Client: The target is a secretion system C-terminal sorting domain-containing protein from a bacterium: MWRNPTGINRFPERTFIDKIPSLTTGVLRIRFGLAKEGYVNIQVYDLTGRCVETIVNKRMGRGYYNITRSFYSHPDGVYFVKMRVGEISRMEKIIRLR
The starting binder is an antibody Fv, heavy chain (HC) then light chain (LC): VH: QVQLKQSGPGLVQPSQSLSITCTVSGFSSTNYAVHWVRQSPGKGLEWLGLIDEDGVEAYSPAFISRLSISEDNSKSQVFFKMNSLQADDTAIYFCAREVRDSSGKREMYWGQGTSVTVSS VL: DIVMTQSQKFMSTTVGDRVSITCKASQNVGIYVAWYQQKPGQSPKLLIYSTSSRYTGVPDRFTGSGSGTDFTLTISNMQSEDLADYFCQQYKNPSDYTFGGGTKLEIK

Modelled complex:
């Protein structure tokens, strides 16, 4: 569930974003870490480029973080999760299938 | 007025899971978090984790491997689940809502506590 | 982890006295220290946040001070209702809260 990169260092030494697991169960899980206070913006887009959800848009302190979102009410299809976590950014394609 | 009401079992067998529900009533606001804190005779107050207004979860490193916090905002409920309880997990478990305003003022509203005994 | 140490577990005092409870952080926590009061059978009650800011309704006799690693809660003119356990807490990062072990005030 949760990663501790050093075993003796309880907080991340580097800011990171984990790969998003497959969305086959209709649940989006996003895991990331901040090595220092930073701005976090996480948004989900559909194939038409429309933002269907803003998950996070704020400054956050250092630590390990997890976000769980139900996609149960969203139709099957392709979504893009755009993530800015401190100094890094990442976009991942996810596929909702039934 | 913000009020937090806790429910859950008081007696747990070793190696079982603990589940507590915290129902938050009162006014909505931005910049809040629901914290979980426990209190035991030997260790005092220990911060366990939180879930914030955006559903972001954070955990104390000591508990991160066996603790999950979740929510159902439609019912104003926050759920605490901790696995693999042992005797030294015997404690009073609290949920607490922290609200911060833009001026840096900090407000804390505590639940009544759930007394949990892990029998041997 | 940032360890918060309250070196005295018990302090004896008398009504009207001035009492100072100390708390030492293992790392610099800036001004992000809170103090709580707890009476038997009750939930903790926030007294002080940001080292020295009194929470709403807290009497003026409660004063917080310090910075960095050394913090003090001072109760001037002790009242009988002030007999309780007192805990410091650092909250420098929202996901990194730790509490002191507590100091119990008793009447001598």
């Amino acid at each position: 569930m949760w990663r501790n990169p050093t075993g003796i260092n309880r907080f991340p030494e580097r800011t990171f974003i984990d790969k998003i697991p497959s969305l086959t169960t209709g649940v989006l899980r996003i895991r990331f870490g901040l090595a220092k206070e930073g701005y976090v913006n996480i948004q989900v887009y559909d194939l038409t480029g429309r933002c269907v959800e803003t998950i996070v848009n704020k400054r956050m302190g250092r630590g390990y973080y997890n976000i769980t979102r139900s996609f149960y009410s969203h139709p099957d299809g392709v979504y893009f999760v755009k993530m800015r976590v401190g100094e890094i950014s990442r976009m991942e394609k996810i596929i909702r299938l039934r | 007025q913000v009020q937090l009401k806790q429910s859950g079992p008081g007696l747990v067998q070793p190696s079982q899971s603990l589940s507590i529900t915290c129902t938050v009533s009162g006014f909505s606001s931005t910049n809040y978090a629901v914290h979980w804190v426990r209190q035991s005779p030997g260790k005092g107050l220990e911060w366990l984790g939180l879930i914030d207004e955006d559903g972001v979860e954070a955990y104390s490193p000591a508990f991160i491997s066996r603790l999950s916090i979740s929510e159902d905002n439609s019912k104003s409920q926050v759920f605490f689940k901790m696995n693999s309880l042992q005797a030294d997990d015997t404690a009073i478990y609290f949920c607490a809502r922290e609200v911060r305003d833009s001026s840096g003022k900090r407000e804390m509203y505590w639940g009544q506590g759930t007394s949990v005994t892990v029998s041997s | 982890d940032i360890v918060m140490t309250q070196s005295q577990k018990f302090m004896s005092t008398t009504v009207g006295d001035r009492v100072s409870i100390t708390c030492k952080a293992s790392q610099n926590v800036g001004i992000y220290v809170a103090w709580y009061q707890q009476k038997p059978g009750q939930s903790p009650k926030l007294l002080i946040y940001s080292t020295s800011s009194r929470y709403t309704g807290v009497p003026d006799r409660f004063t917080g001070s310090g910075s960095g690693t050394d913090f003090t809660l001072t109760i001037s003119n002790m009242q009988s209702e002030d007999l309780a356990d007192y805990f410091c807490q650092q909250y420098k990062n929202p996901s990194d809260y730790t509490f002191g072990g507590g100091t119990k005030l008793e009447i001598k």
How does it sit on the target before anything changes?

Consultant: Mostly through the second CDR loop of HC, CDR-H2. Everything here, structures and verdicts alike, is a computed prediction and not a laboratory measurement. Residues are counted straight along each chain.

In the model, HC Asp52, Glu53 and Asp54 form an acidic cluster that makes salt bridges with the target's Lys58. The backbone of HC Asp54 also hydrogen-bonds to target Arg69. Next along, HC Val56 rests on target Met60, Tyr65 and Ile67, and HC Ala58 lies against Tyr65. HC Glu57 pairs backbone to backbone with target Asn66, while its side chain hydrogen-bonds to Asn66 and Thr68. HC Tyr59 and Ile64 cover target Trp2, and HC Pro61 meets Arg10. LC adds a smaller contact through CDR-L3: the Ser95 side chain hydrogen-bonds to the backbone of target Arg62, and Asp96 sits against Phe11.

Client: Start with the acidic cluster. Could you give me your verdict on D52E in HC: a help, a hindrance, or neither for binding the target?

Consultant: A hindrance, and a large one, in the predictions. The starting design remains the best design so far. Glu52 keeps the salt bridge with target Lys58, but neighbouring HC Glu53 loses its own. Glutamate has the same charge as aspartate on a longer side chain, so the extra length probably disturbs how the cluster shares that one lysine.

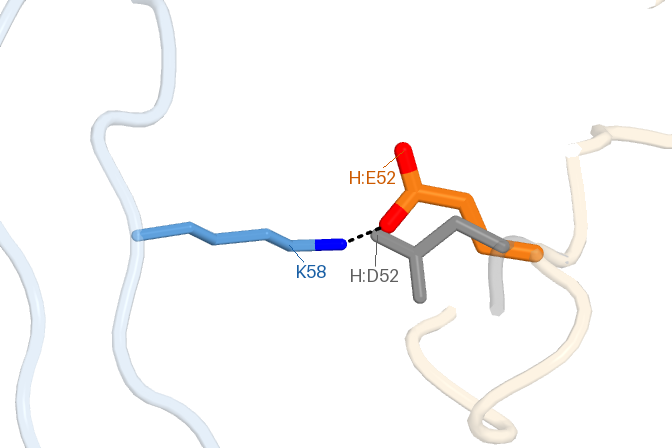
D52E in HC, with the old side chain gray, the new one orange and the target's Lys58 blue. Each close-up shows one of several predicted models, with close polar atoms joined by dashes; the description keeps to bonds found in a majority of the models.

Client: Real talk, is A58P in HC, near the end of the same loop, bad news for binding?

Consultant: Yes, predicted binding suffers badly, and the substitution is dropped. Ala58 is a small residue lying against target Tyr65. With Pro58 the model finds no placement it trusts, so there are no new contacts to read. Proline stiffens the backbone, which may not suit this stretch of the loop.

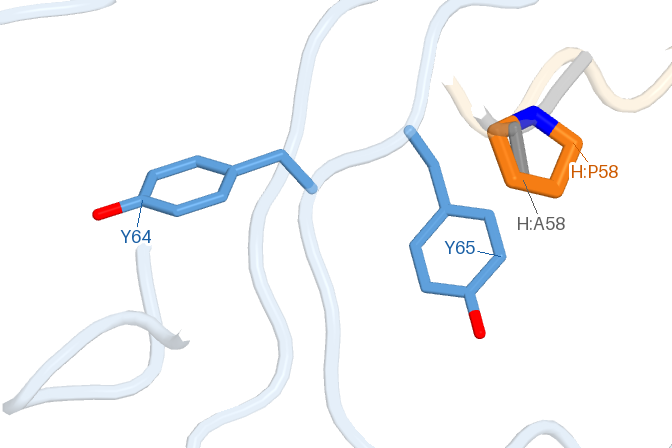
A58P in HC, shown with the target's Tyr64 and Tyr65.

Client: Does D54G in HC make this binder stickier to the target?

Consultant: No, less sticky by prediction, and plainly so. The starting design still leads. Asp54 gives a salt bridge to target Lys58 and a backbone hydrogen bond to target Arg69. Gly54 keeps only the backbone bond. The whole pose also shifts, with HC Glu53 losing its salt bridge to Lys58 and HC Val56 its contact with Tyr65. Losing the negative charge is a likely cause, though the shift makes it hard to separate from the rest.

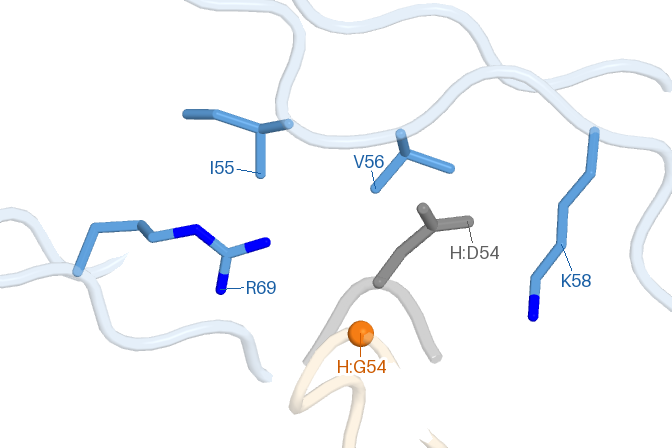
D54G in HC, shown with the target's Ile55, Val56, Lys58 and Arg69.

Client: Could you give me your verdict on D54N in HC, which is close to aspartate in size: a help, a hindrance, or neither?

Consultant: A hindrance, the model expects, of plain size. It isn't kept. Asn54 holds on to the backbone hydrogen bond with target Arg69 but has no salt bridge with Lys58. Since asparagine is nearly the same size and only the charge is gone, the charge itself seems to matter here.

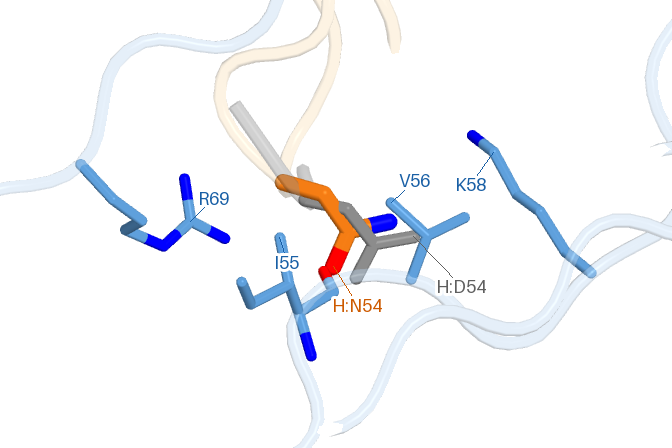
D54N in HC, shown with the target's Ile55, Val56, Lys58 and Arg69.

Client: Real talk, is D52Q in HC bad news for binding?

Consultant: Yes, predicted binding suffers heavily, so Asp52 stays. The original residue makes a salt bridge with target Lys58. Glutamine is longer and uncharged, so it cannot make one, and the model no longer settles on a reliable pose. With D52E also losing badly, position 52 appears to want a negative charge on a short side chain.

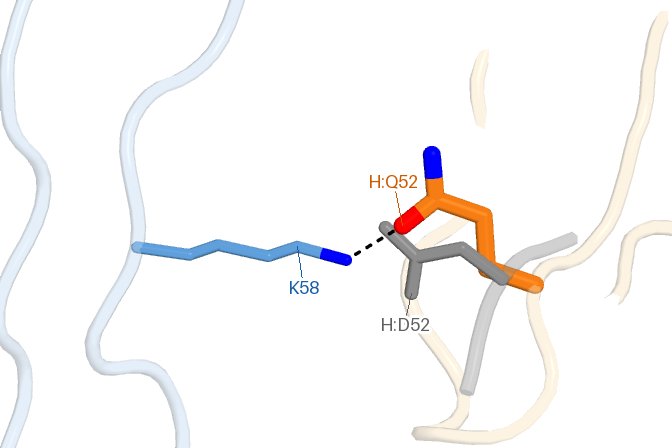
D52Q in HC, shown with the target's Lys58.

Client: Does E57D in HC, which keeps the charge but shortens the side chain, make this binder stickier?

Consultant: No, much less sticky in the predictions, and Glu57 is retained. Its side chain reaches target Asn66 and Thr68, and its backbone pairs with Asn66. Asp57 leaves the model without a dependable pose. The shorter side chain may simply not reach as far.

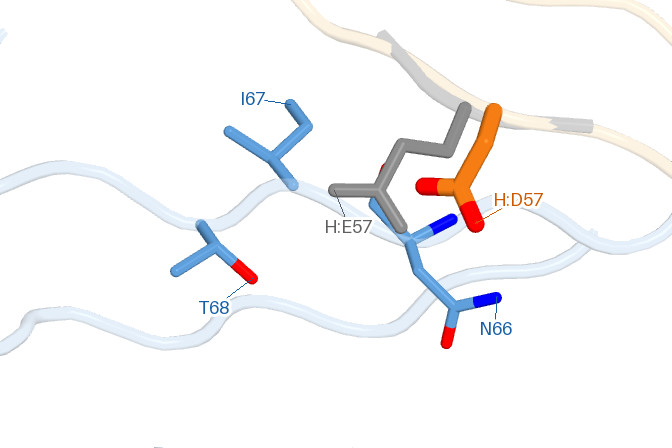
E57D in HC, shown with the target's Asn66, Ile67 and Thr68.

Client: Moving to CDR-L3, could you give me your verdict on P94L in LC: a help, a hindrance, or neither?

Consultant: A hindrance of plain size, as modelled, and the best design so far is unchanged. Pro94 only grazes target Gly61. Leu94 touches a little more, brushing Met60, Gly61 and Tyr65, yet the design does worse. The contacts don't explain why.

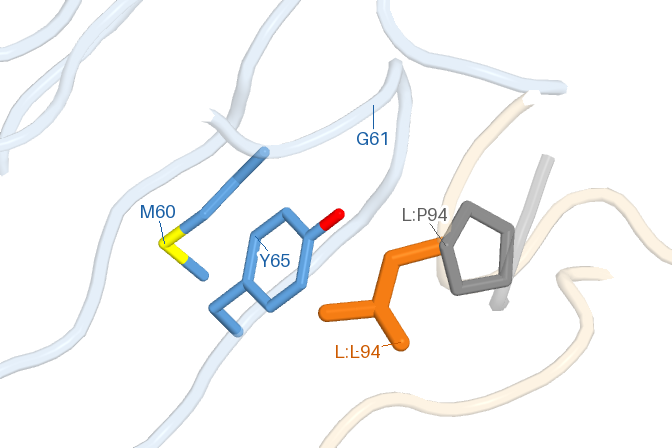
P94L in LC, shown with the target's Met60, Gly61 and Tyr65.

Client: Real talk, is E57M in HC, a greasy side chain of similar length, bad news for binding?

Consultant: Yes, predicted binding suffers greatly, and Glu57 stays. Methionine can reach but cannot replace the side-chain hydrogen bonds to target Asn66 and Thr68, and again no trustworthy pose emerges. Taken with E57D, this suggests the position needs both length and a polar end.

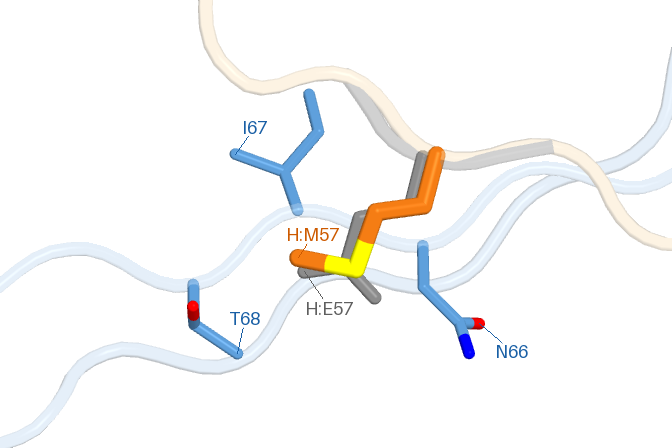
E57M in HC, shown with the target's Asn66, Ile67 and Thr68.

Client: Does G55R in HC, at a position with no side chain to speak of, make this binder stickier?

Consultant: Yes, stickier by prediction, and plainly so. G55R is carried forward and becomes part of the best design so far. The local contacts hardly change: both Gly55 and Arg55 lightly touch target Asn66, Ile67, Thr68 and Arg69. Elsewhere, LC Ser95 now rests on target Tyr65. That may contribute, but the contacts don't fully account for the gain, and attraction to nearby Arg69 is an unlikely reason because both side chains are positive.

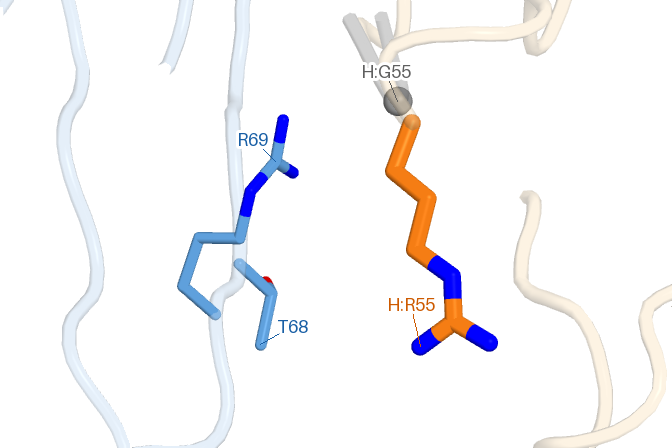
G55R in HC, shown with the target's Thr68 and Arg69.

Client: With Arg55 in place, could you give me your verdict on V56F in HC: a help, a hindrance, or neither?

Consultant: A hindrance, and a severe one, the model suggests. The G55R design remains the best. In it, Val56 sits against target Tyr65 and Ile67. Phe56 is also nonpolar but much bulkier, and it yields no pose worth trusting. The likeliest reading is that this spot lacks room for a large ring.

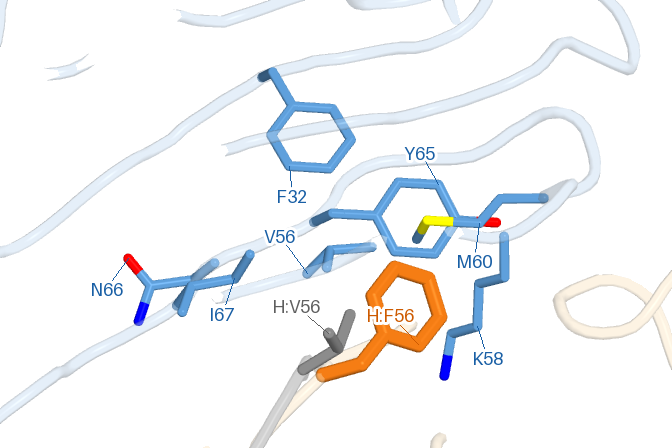
V56F in HC, laid onto the earlier design's pose, with the target's Phe32, Val56, Lys58, Met60, Tyr65, Asn66 and Ile67.

Client: Real talk, is D54S in HC bad news for binding?

Consultant: Yes, predicted binding suffers badly, and Asp54 is kept. Ser54 preserves the backbone hydrogen bond to target Arg69 but loses the salt bridge with Lys58. Serine is small and polar but uncharged, so this again points to the missing negative charge.

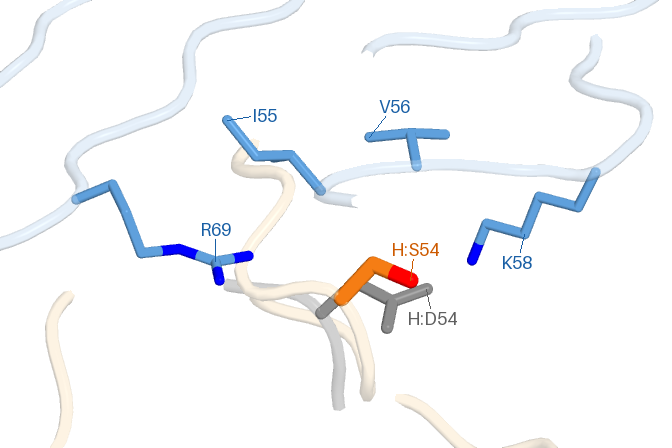
D54S in HC, shown with the target's Ile55, Val56, Lys58 and Arg69.

Client: Does D96N in LC, which removes a charge from CDR-L3, make this binder stickier?

Consultant: Yes, stickier in the predictions, by a plain margin. The best design so far now carries G55R in HC and D96N in LC. This is a surprise on contacts alone. Asp96 rests on target Phe11 and has a salt bridge with target Arg62; Asn96 keeps the first and gives up the second. LC Ser95 also loses its hydrogen bond to the Arg62 backbone, while LC Asp1 gains contact with Phe11. An uncharged side chain may suit the spot beside Phe11 better, but the contacts don't settle it.

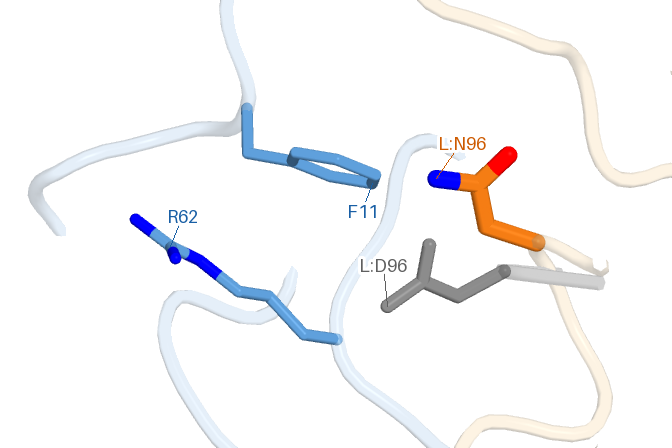
D96N in LC, shown with the target's Phe11 and Arg62.

Client: Back to HC position 55. Could you give me your verdict on R55Y: a help, a hindrance, or neither?

Consultant: A hindrance of plain size, by prediction, so Arg55 stays. Tyr55 actually lies more firmly against target Arg69 than Arg55 does. However, HC Tyr59 loses a backbone-to-backbone hydrogen bond with target Tyr64. That loss may outweigh the added local contact.

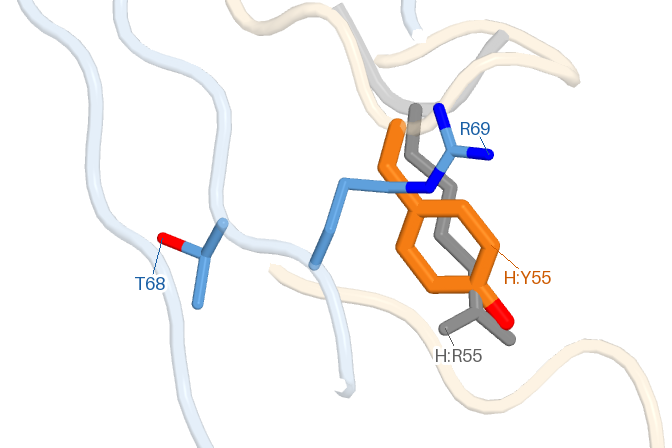
R55Y in HC, shown with the target's Thr68 and Arg69.

Client: Real talk, is D54N in HC bad news for binding when tried on this improved design?

Consultant: Yes, predicted binding suffers, and by a large margin this round. Asp54 remains. The contacts tell the same story as before: the backbone hydrogen bond to target Arg69 survives and the salt bridge with Lys58 goes. The two added substitutions evidently don't make up for the lost charge.

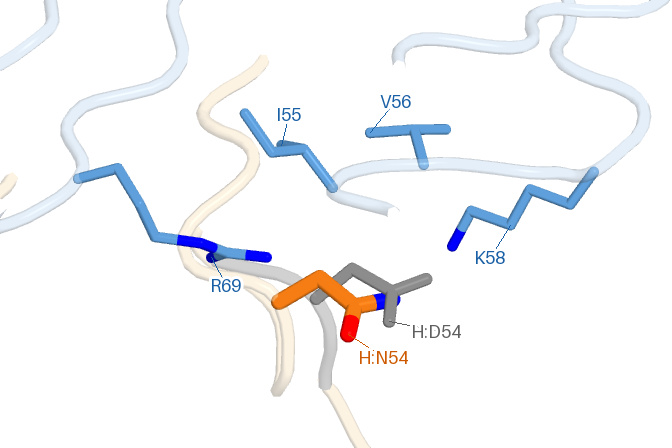
D54N in HC, on the design with G55R and D96N, shown with the target's Ile55, Val56, Lys58 and Arg69.

Client: And does D54S in HC make this newer design stickier?

Consultant: No, far less sticky, the model predicts, and it is not adopted. Ser54 again keeps the backbone bond to target Arg69 and forfeits the salt bridge with Lys58. Loss of charge remains the simplest explanation.

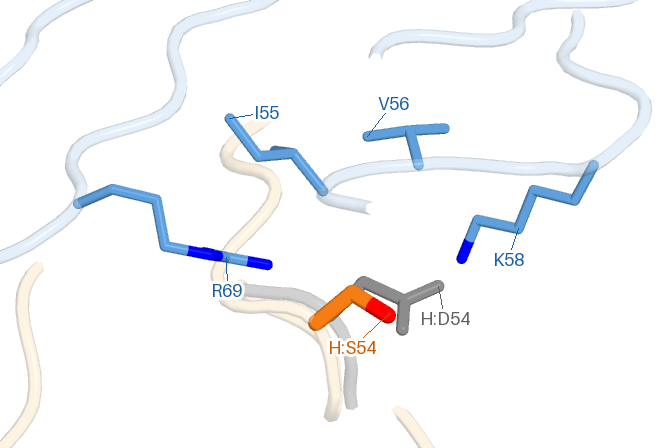
D54S in HC, on the design with G55R and D96N, shown with the target's Ile55, Val56, Lys58 and Arg69.

Client: Could you give me your verdict on R55V in HC: a help, a hindrance, or neither?

Consultant: A hindrance, plainly, in the modelled ranking, and Arg55 holds its place. Val55 still brushes target Asn66, Ile67 and Arg69 but no longer touches Thr68. Valine is shorter and nonpolar, which may suit this edge less well, though such light contacts make weak evidence.

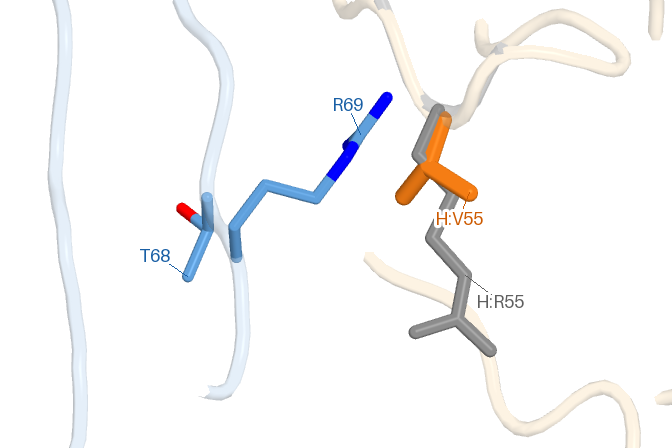
R55V in HC, shown with the target's Thr68 and Arg69.

Client: Which design stands as the overall best, and how does it differ from the start?

Consultant: The one carrying G55R in HC and D96N in LC. It is predicted to be far better than the starting design, with a confidently modelled interface. Its sequence, HC then LC: VH: QVQLKQSGPGLVQPSQSLSITCTVSGFSSTNYAVHWVRQSPGKGLEWLGLIDEDRVEAYSPAFISRLSISEDNSKSQVFFKMNSLQADDTAIYFCAREVRDSSGKREMYWGQGTSVTVSS VL: DIVMTQSQKFMSTTVGDRVSITCKASQNVGIYVAWYQQKPGQSPKLLIYSTSSRYTGVPDRFTGSGSGTDFTLTISNMQSEDLADYFCQQYKNPSNYTFGGGTKLEIK

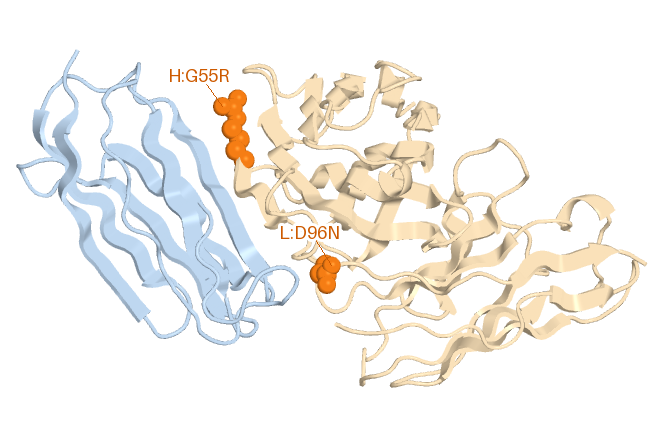
The whole final complex, with the target pale blue, the binder pale orange and the side chains that differ from the start as orange spheres.

Client: What, then, does this target want from a binder?

Consultant: The predictions favor a CDR-H2 loop that meets target Lys58 with short, negative side chains. At HC 52, aspartate beats both the longer glutamate and the uncharged glutamine. At HC 54, asparagine, serine and glycine all lose, even though each keeps the backbone bond to Arg69.

HC 57 calls for glutamate, long enough and polar enough to serve target Asn66; aspartate and methionine both fail there. HC 56 favors a compact nonpolar side chain against Tyr65 and Ile67, with phenylalanine apparently too big. At HC 58, keep the small alanine beside Tyr65 and avoid proline.

At HC 55, arginine outranks glycine, tyrosine and valine, but its contacts don't show clearly why. In LC, asparagine at 96 is favored over aspartate beside Phe11, also without a clear explanation, and Pro94 is better left alone than changed to leucine. HC Tyr59, Pro61 and Ile64 cover the target's Trp2 and its neighbours in the model, but no substitution tests them. Whether any of these designs really binds is still unknown.